# Nanobody substitutions against a Myxococcus DUF1902 protein

The target was a DUF1902 domain-containing protein from Myxococcus, and the binder was a 124-residue nanobody.

Target sequence: MSTPNRSSLVHLSLQRALLGAIPSRLRAVTVRFDDTKVHFEAFFDGAIRDEDRETMSEVETELIADFPDDHEISHELIRLDPPALIPKDRAWVYYRQES

Starting nanobody: EVQLLESGGGEVQPGGSLRLSCAASGFTISDYMMSWYRQAPGKQREWVSYIRKSGKIHYAESVKGRFTISRDNAKNTLYLQMSSLRAEDTAVYYCAKVETIPISPNRYTFKRVWGQGTLVTVKP

Modelled complex:
């Protein structure tokens, strides 16, 4: 028997939370989750600004509203300048067009 | 000391209305995301509504159009106006302060501080 929408719920919730919250310097957002935890990572091109910290905190609070209170929601901000590659061992929710 | 004190619960007939209040002390409610949750007998606690620092508001689909969240910053009080109440709205209603906190440089999680709850009973 499948768990029909766990991955879809997590991805859609985070994609919705990111609407209007993506600056040009954000390279990618990835997510990892289990039955009670959701963790997203935001990868930035260049120095992470205080505005970026506030914006990603708002994304987290949007995400919190979509899950039961027994969930742990967290995030991390990571500077990873091109040409360094975004880790492939995670689910990608957003990826900036890069040449 | 951070405290949240809910009030305004009680018995009401189907189709009736109640206004819940959550008086906050130890912090300024407009500086944080504030939320309402509820827990029906034998169920998990579920989210009802939130209001962000900016004033942005969201509702759970089951209450949309019937419940209105608001805050009075001068009284440091969060409200939930409930109308068109149904039997399935019977629950203990909780107010929560929600904030994102750092757990290490560039890594964050959230923290909730709960009130004690106020019981709403919608009689048949």
């Amino acid at each position: 028997m499948s768990t029909p929408n766990r991955s879809s719920l997590v991805h859609l919730s985070l994609q919705r939370a990111l609407l209007g919250a993506i600056p040009s310097r954000l390279r990618a957002v990835t997510v990892r989750f289990d039955d009670t935890k959701v963790h997203f990572e935001a990868f930035f091109d260049g120095a992470i600004r205080d505005e970026d910290r506030e914006t990603m905190s708002e994304v987290e609070t949007e995400l919190i509203a979509d899950f039961p209170d027994d969930h742990e929601i967290s995030h991390e901000l990571i500077r990873l300048d091109p040409p360094a590659l975004i880790p492939k061992d995670r689910a990608w929710v957003y990826y900036r067009q890069e040449s | 000391e951070v405290q949240l004190l809910e009030s305004g619960g009680g018995e009401v007939q189907p189709g009736g209305s109640l206004r819940l209040s959550c008086a906050a002390s130890g912090f300024t409610i407009s500086d944080y995301m504030m939320s309402w949750y509820r827990q029906a007998p034998g169920k998990q606690r579920e989210w009802v509504s939130y209001i962000r620092k900016s004033g942005k508001i969201h509702y759970a689909e089951s209450v949309k159009g019937r419940f209105t969240i608001s805050r009075d910053n001068a009284k440091n009080t969060l409200y939930l106006q409930m109308s068109s109440l149904r039997a399935e709205d019977t629950a203990v209603y909780y107010c929560a302060k929600v904030e994102t906190i750092p757990i290490s440089p560039n890594r964050y999680t959230f923290k909730r501080v709960w009130g004690q709850g106020t019981l709403v009973t919608v009689k048949p």

The target site centred on an acidic helix running through Glu54, Glu58, Glu60, Glu62 and Asp66, with Thr61, Ile64 and Ala65 offering surface for packing. It continued through a loop bearing Asp69 into a strand from Glu72 to Leu77. Residues are numbered sequentially along each chain, not by an antibody scheme. All structures and binding changes were computed, not measured.

## 1. R112K

Predicted affinity for the R112K variant stayed about the same. Arg112 in the binder's CDR3 had rested against target Asp69, whereas lysine only grazed that residue and target Ile64. Retaining a positive charge near the acidic loop may have been enough. The starting design was kept.

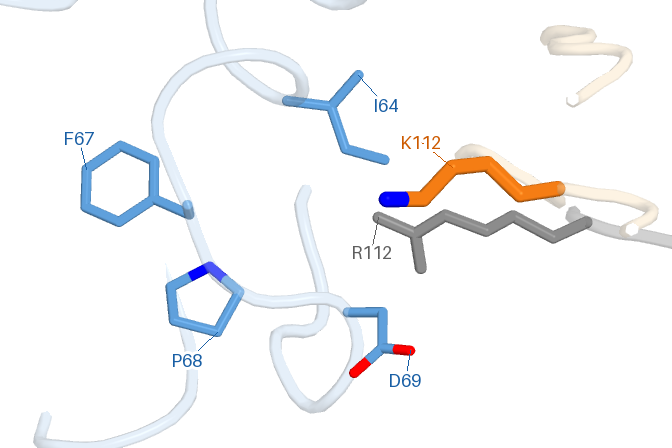
R112K beside target Ile64, Phe67, Pro68 and Asp69, with the old side chain gray, the new one orange and target residues blue. The close-ups each come from a single predicted structure, whose polar contacts are dashed; the text follows the consensus of the predictions, so the two can differ.

## 2. K56R

K56R brought no real change in modelled binding. Neither lysine nor arginine at this CDR2 position made lasting contact with the target, and the charge was conserved. The substitution was not adopted.

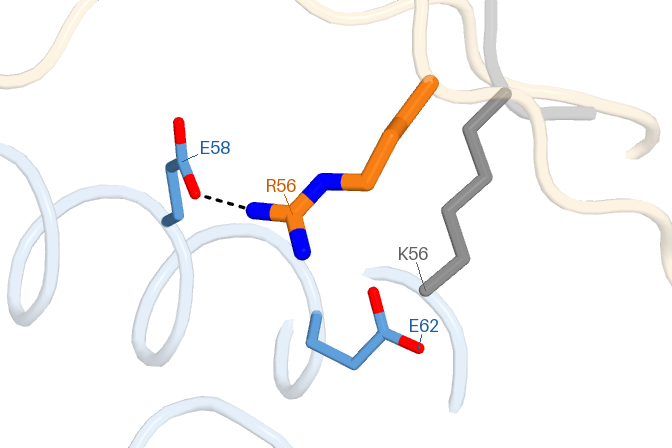
K56R with target Glu58 and Glu62.

## 3. R112N

With R112N, the binder was predicted to grip the target less well. The short, neutral asparagine lost the contact with target Asp69 and found no replacement, and the nanobody took a different pose. Since lysine had been tolerated, length or charge probably mattered here. Arg112 stayed.

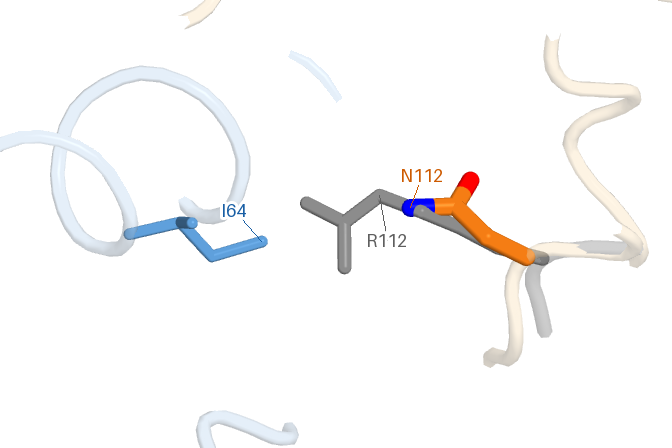
R112N near target Ile64, with the old binder overlaid on the new pose.

## 4. N106Y

Engineering N106Y into CDR3 made the binder a looser partner in the model. Tyrosine preserved the backbone hydrogen bond and packing with target Leu77 and reached target Ile48, but gave up asparagine's hydrogen bond to target Arg53. Binder Phe110 also lost contact with target Glu72. The added packing apparently did not repay these losses, so Asn106 remained.

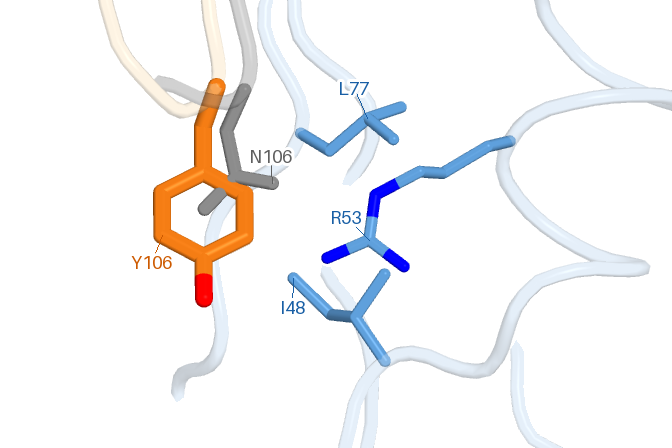
N106Y with target Ile48, Arg53 and Leu77.

## 5. H58R

The H58R variant was a keeper, with better predicted binding, and became the best design so far. His58 in CDR2 had only brushed target Arg16 and Glu62. Arginine formed a salt bridge with target Asp66 and lay against target Arg16 despite their like charges, while binder Thr100 gained a hydrogen bond to target Ser57 and packing on target Glu60. The benefit could have come from arginine's own contacts or from a better overall fit once histidine was gone.

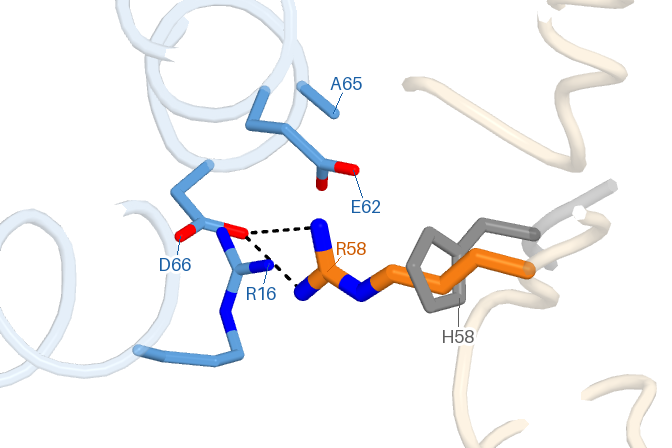
H58R with target Arg16, Glu62, Ala65 and Asp66.

## 6. R112Y

Added to the H58R design, R112Y rendered the binder far less sticky in the prediction. The pose changed, and tyrosine lay against target Glu60, whereas arginine had met target Asp69. Bulk seemed a poor replacement for a flexible, positive side chain, and the variant was discarded.

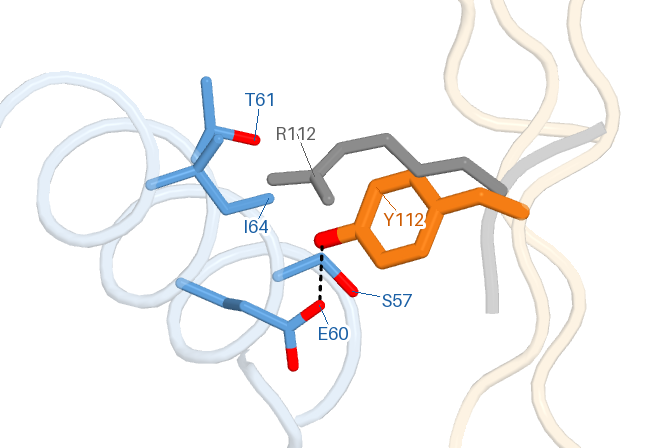
R112Y with target Ser57, Glu60, Thr61 and Ile64, the old binder overlaid on the new pose.

## 7. R107H

Computed affinity for the R107H variant held roughly level. Arg107 in CDR3 had formed a salt bridge with target Glu76 but sat near the positive target Arg32. Histidine instead packed against target His39 and Glu76, while binder Thr100 and Phe110 lost contacts with the target helix. Relief of repulsion may have offset the losses. Arg107 was retained.

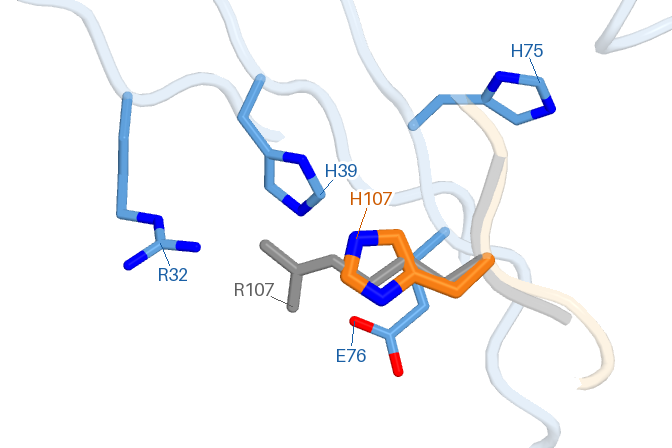
R107H with target Arg32, His39, His75 and Glu76.

## 8. R112A

R112A gave a far worse predicted binder and was rejected. Alanine had no stable target contact, and binder Arg45 lost its salt bridge to target Asp69. Binder Thr100 also lost contacts, although binder Arg58 gained a salt bridge to target Glu62. Taken together, the substitutions at 112 suggested a need for a long, positive side chain.

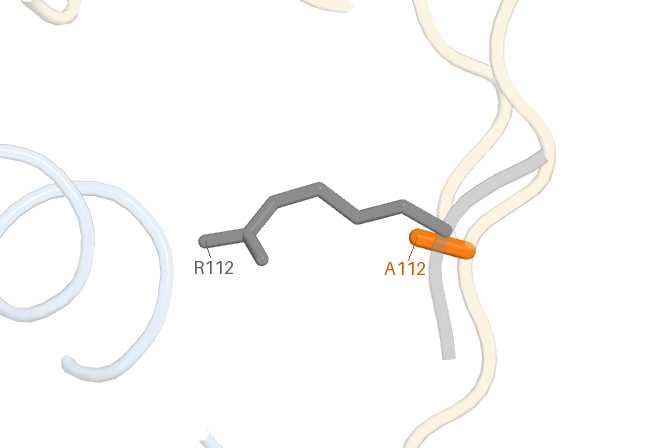
R112A with the old binder overlaid on the new pose and no target residue near enough to draw.

## 9. V98T

With V98T, the binder's modelled grip weakened. Val98 in CDR3 had packed against target Thr61, but threonine only skimmed target Ser57. The pose shifted, separating binder Tyr50, Arg58 and Thr100 from target Ala65, Asp66 and Glu60, respectively. Exchanging a methyl for a hydroxyl probably disturbed a nonpolar contact that helped seat the helix. Val98 stayed.

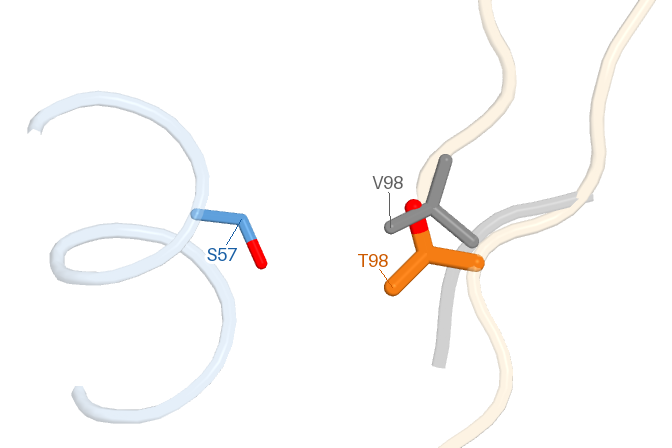
V98T near target Ser57, with the old binder overlaid on the new pose.

## 10. R52L

Introducing R52L made the binder a tighter predicted partner, and H58R/R52L became the best design so far. Arg52 in CDR2 had formed salt bridges with target Glu58 and Glu62, and leucine packed against both instead. Binder Ser54 gained hydrogen bonds to target Glu58, and binder Lys56 reached target Glu62, although binder Phe110 lost a backbone hydrogen bond to target Glu60 and binder Arg112 left target Asp69. The smaller side chain may have let CDR2 settle closer. Salt bridges also carry a cost for displacing water, so they can contribute less than they appear to.

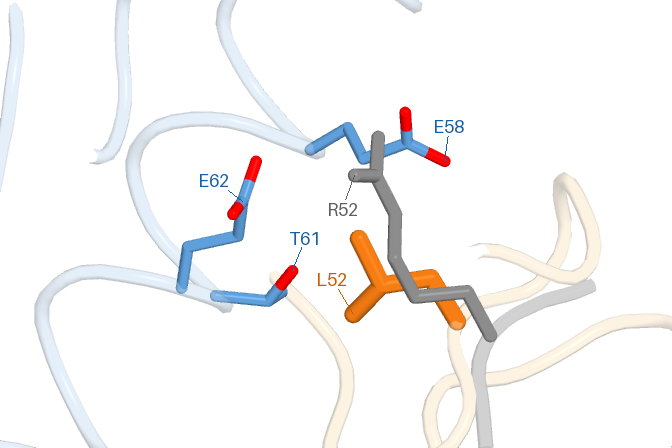
R52L with target Glu58, Thr61 and Glu62.

## 11. Y108E

The Y108E variant was one to drop, with far worse computed binding. Tyr108 in CDR3 had lain across target His75 and Leu77. Glutamate kept the packing and backbone bond with His75 and hydrogen-bonded to target Ser57, but left Leu77 and brought negative charge close to target Glu60. Binder Thr109 gained packing on target Ser74, while binder Thr100 lost its hold on target Ser57 and Glu60. Repulsion and lost aromatic packing were the likely causes.

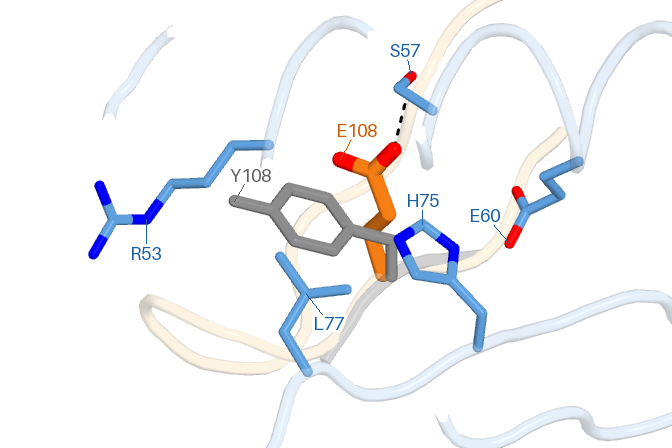
Y108E with target Arg53, Ser57, Glu60, His75 and Leu77.

## 12. N106D

N106D left the binder about as sticky as before in the model. Aspartate turned the hydrogen bond with target Arg53 into a salt bridge and preserved both contacts with target Leu77. Set beside the tyrosine result, this suggested that a small polar partner for Arg53 sufficed, charged or not. The substitution was not carried forward.

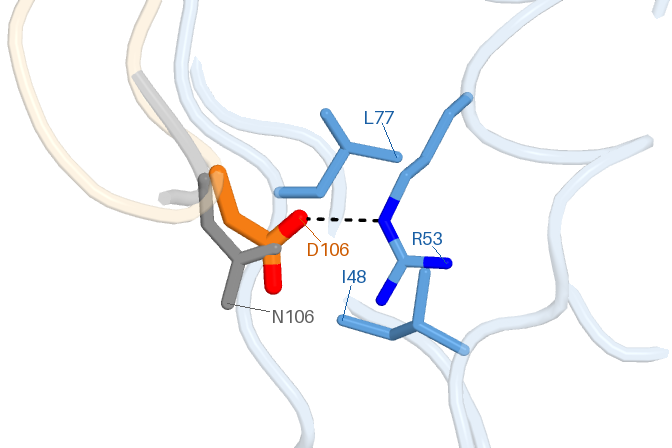
N106D with target Ile48, Arg53 and Leu77.

## 13. K53G

Expected affinity for the K53G variant was essentially unchanged. Lys53 in CDR2 had formed a salt bridge with target Glu54, whereas glycine made only glancing contact with target Glu58. The bridge apparently contributed little, but with no gain the lysine stayed.

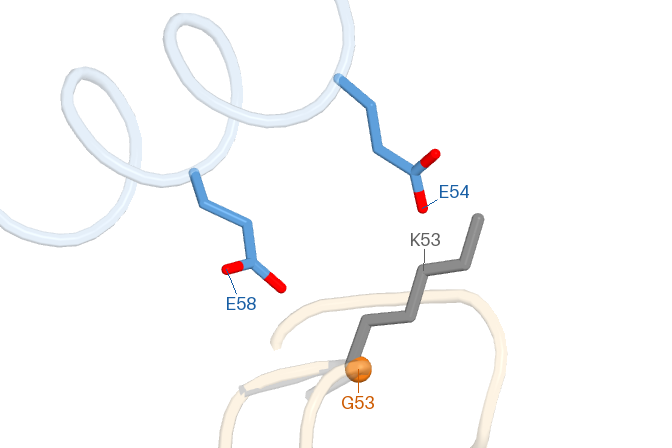
K53G with target Glu54 and Glu58.

## 14. F110L

F110L produced a better predicted binder and joined the best design so far. Phe110 in CDR3 had touched target Ile64, Glu72 and Ile73. Leucine nestled among target Glu60, Thr61, Ile64 and Ile73, and its backbone hydrogen-bonded to Glu60 and the Ile73 backbone. Binder Met33 and Trp47 gained packing on target Ile64, and Met33 also reached target Glu62, while binder Ser54 and Lys56 lost the contacts acquired with R52L. Leucine probably fitted between helix and strand more easily than the rigid ring.

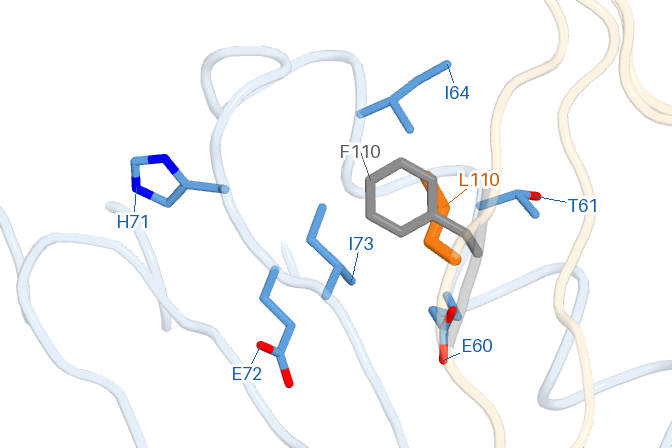
F110L with target Glu60, Thr61, Ile64, His71, Glu72 and Ile73.

## 15. S54K

With S54K, the binder was predicted to grip about equally well. Ser54 in CDR2 now scarcely reached target Glu58, and lysine found no steady partner. Extra positive charge near the acidic helix seemed insufficient by itself, so serine remained.

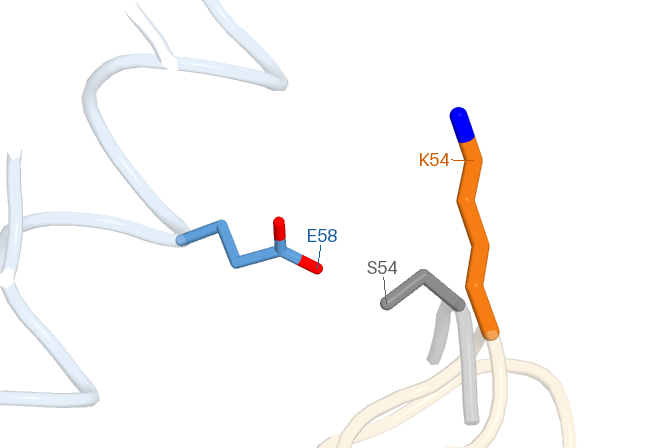
S54K near target Glu58.

## 16. R58V

Building in R58V left the binder a largely unchanged partner in the prediction. Valine gave up arginine's salt bridge with target Asp66 and its packing on target Arg16 and Ala65. It also removed the like charge beside Arg16, which gained a hydrogen bond with binder Tyr50. These effects may have cancelled, and the bridge appeared dispensable in this background. Arg58 was kept.

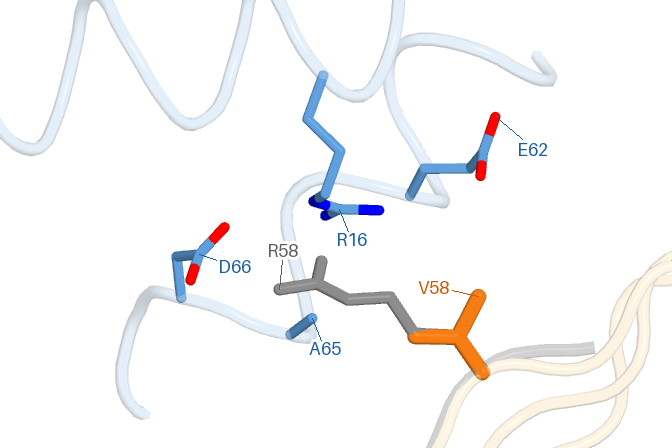
R58V with target Arg16, Glu62, Ala65 and Asp66.

## What the target wants from a binder

The overall best design was R52L/H58R/F110L, predicted to bind far better than the start and modelled with a confident interface.

Final nanobody: EVQLLESGGGEVQPGGSLRLSCAASGFTISDYMMSWYRQAPGKQREWVSYILKSGKIRYAESVKGRFTISRDNAKNTLYLQMSSLRAEDTAVYYCAKVETIPISPNRYTLKRVWGQGTLVTVKP

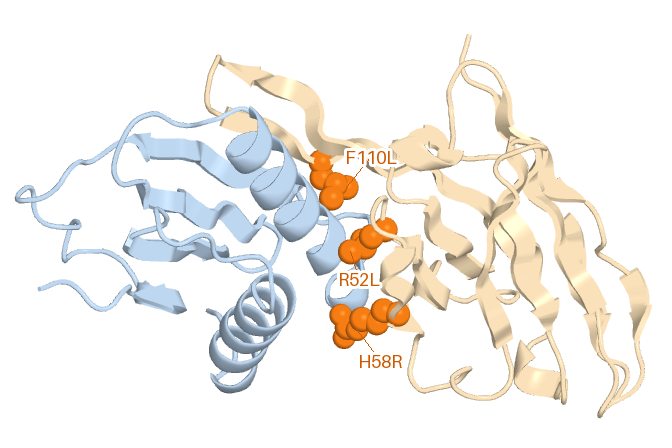
The final complex, with the target pale blue, the binder pale orange and the R52L/H58R/F110L side chains as orange spheres.

Despite the helix's acidity, the predictions favored nonpolar packing against it: leucine at binder positions 52 and 110 and valine at 98, alongside binder Met33, Trp47 and Tyr50. Binder residues 106, 108 and 110 paired their backbones with the target strand. There the model preferred a small polar side chain at 106, facing target Arg53, and tyrosine over glutamate at 108.

Positive charge appeared most important at binder position 112, where arginine or lysine sat near target Asp69, the salt-bridge partner of binder Arg45. At binder position 58, arginine beat histidine, though valine later did about as well. The salt bridges from binder positions 53 and 107 were individually expendable.

The predictions argued against short or neutral side chains at binder position 112, a polar group at 98, a bulky ring at 106 and a negative charge at 108 beside target Glu60.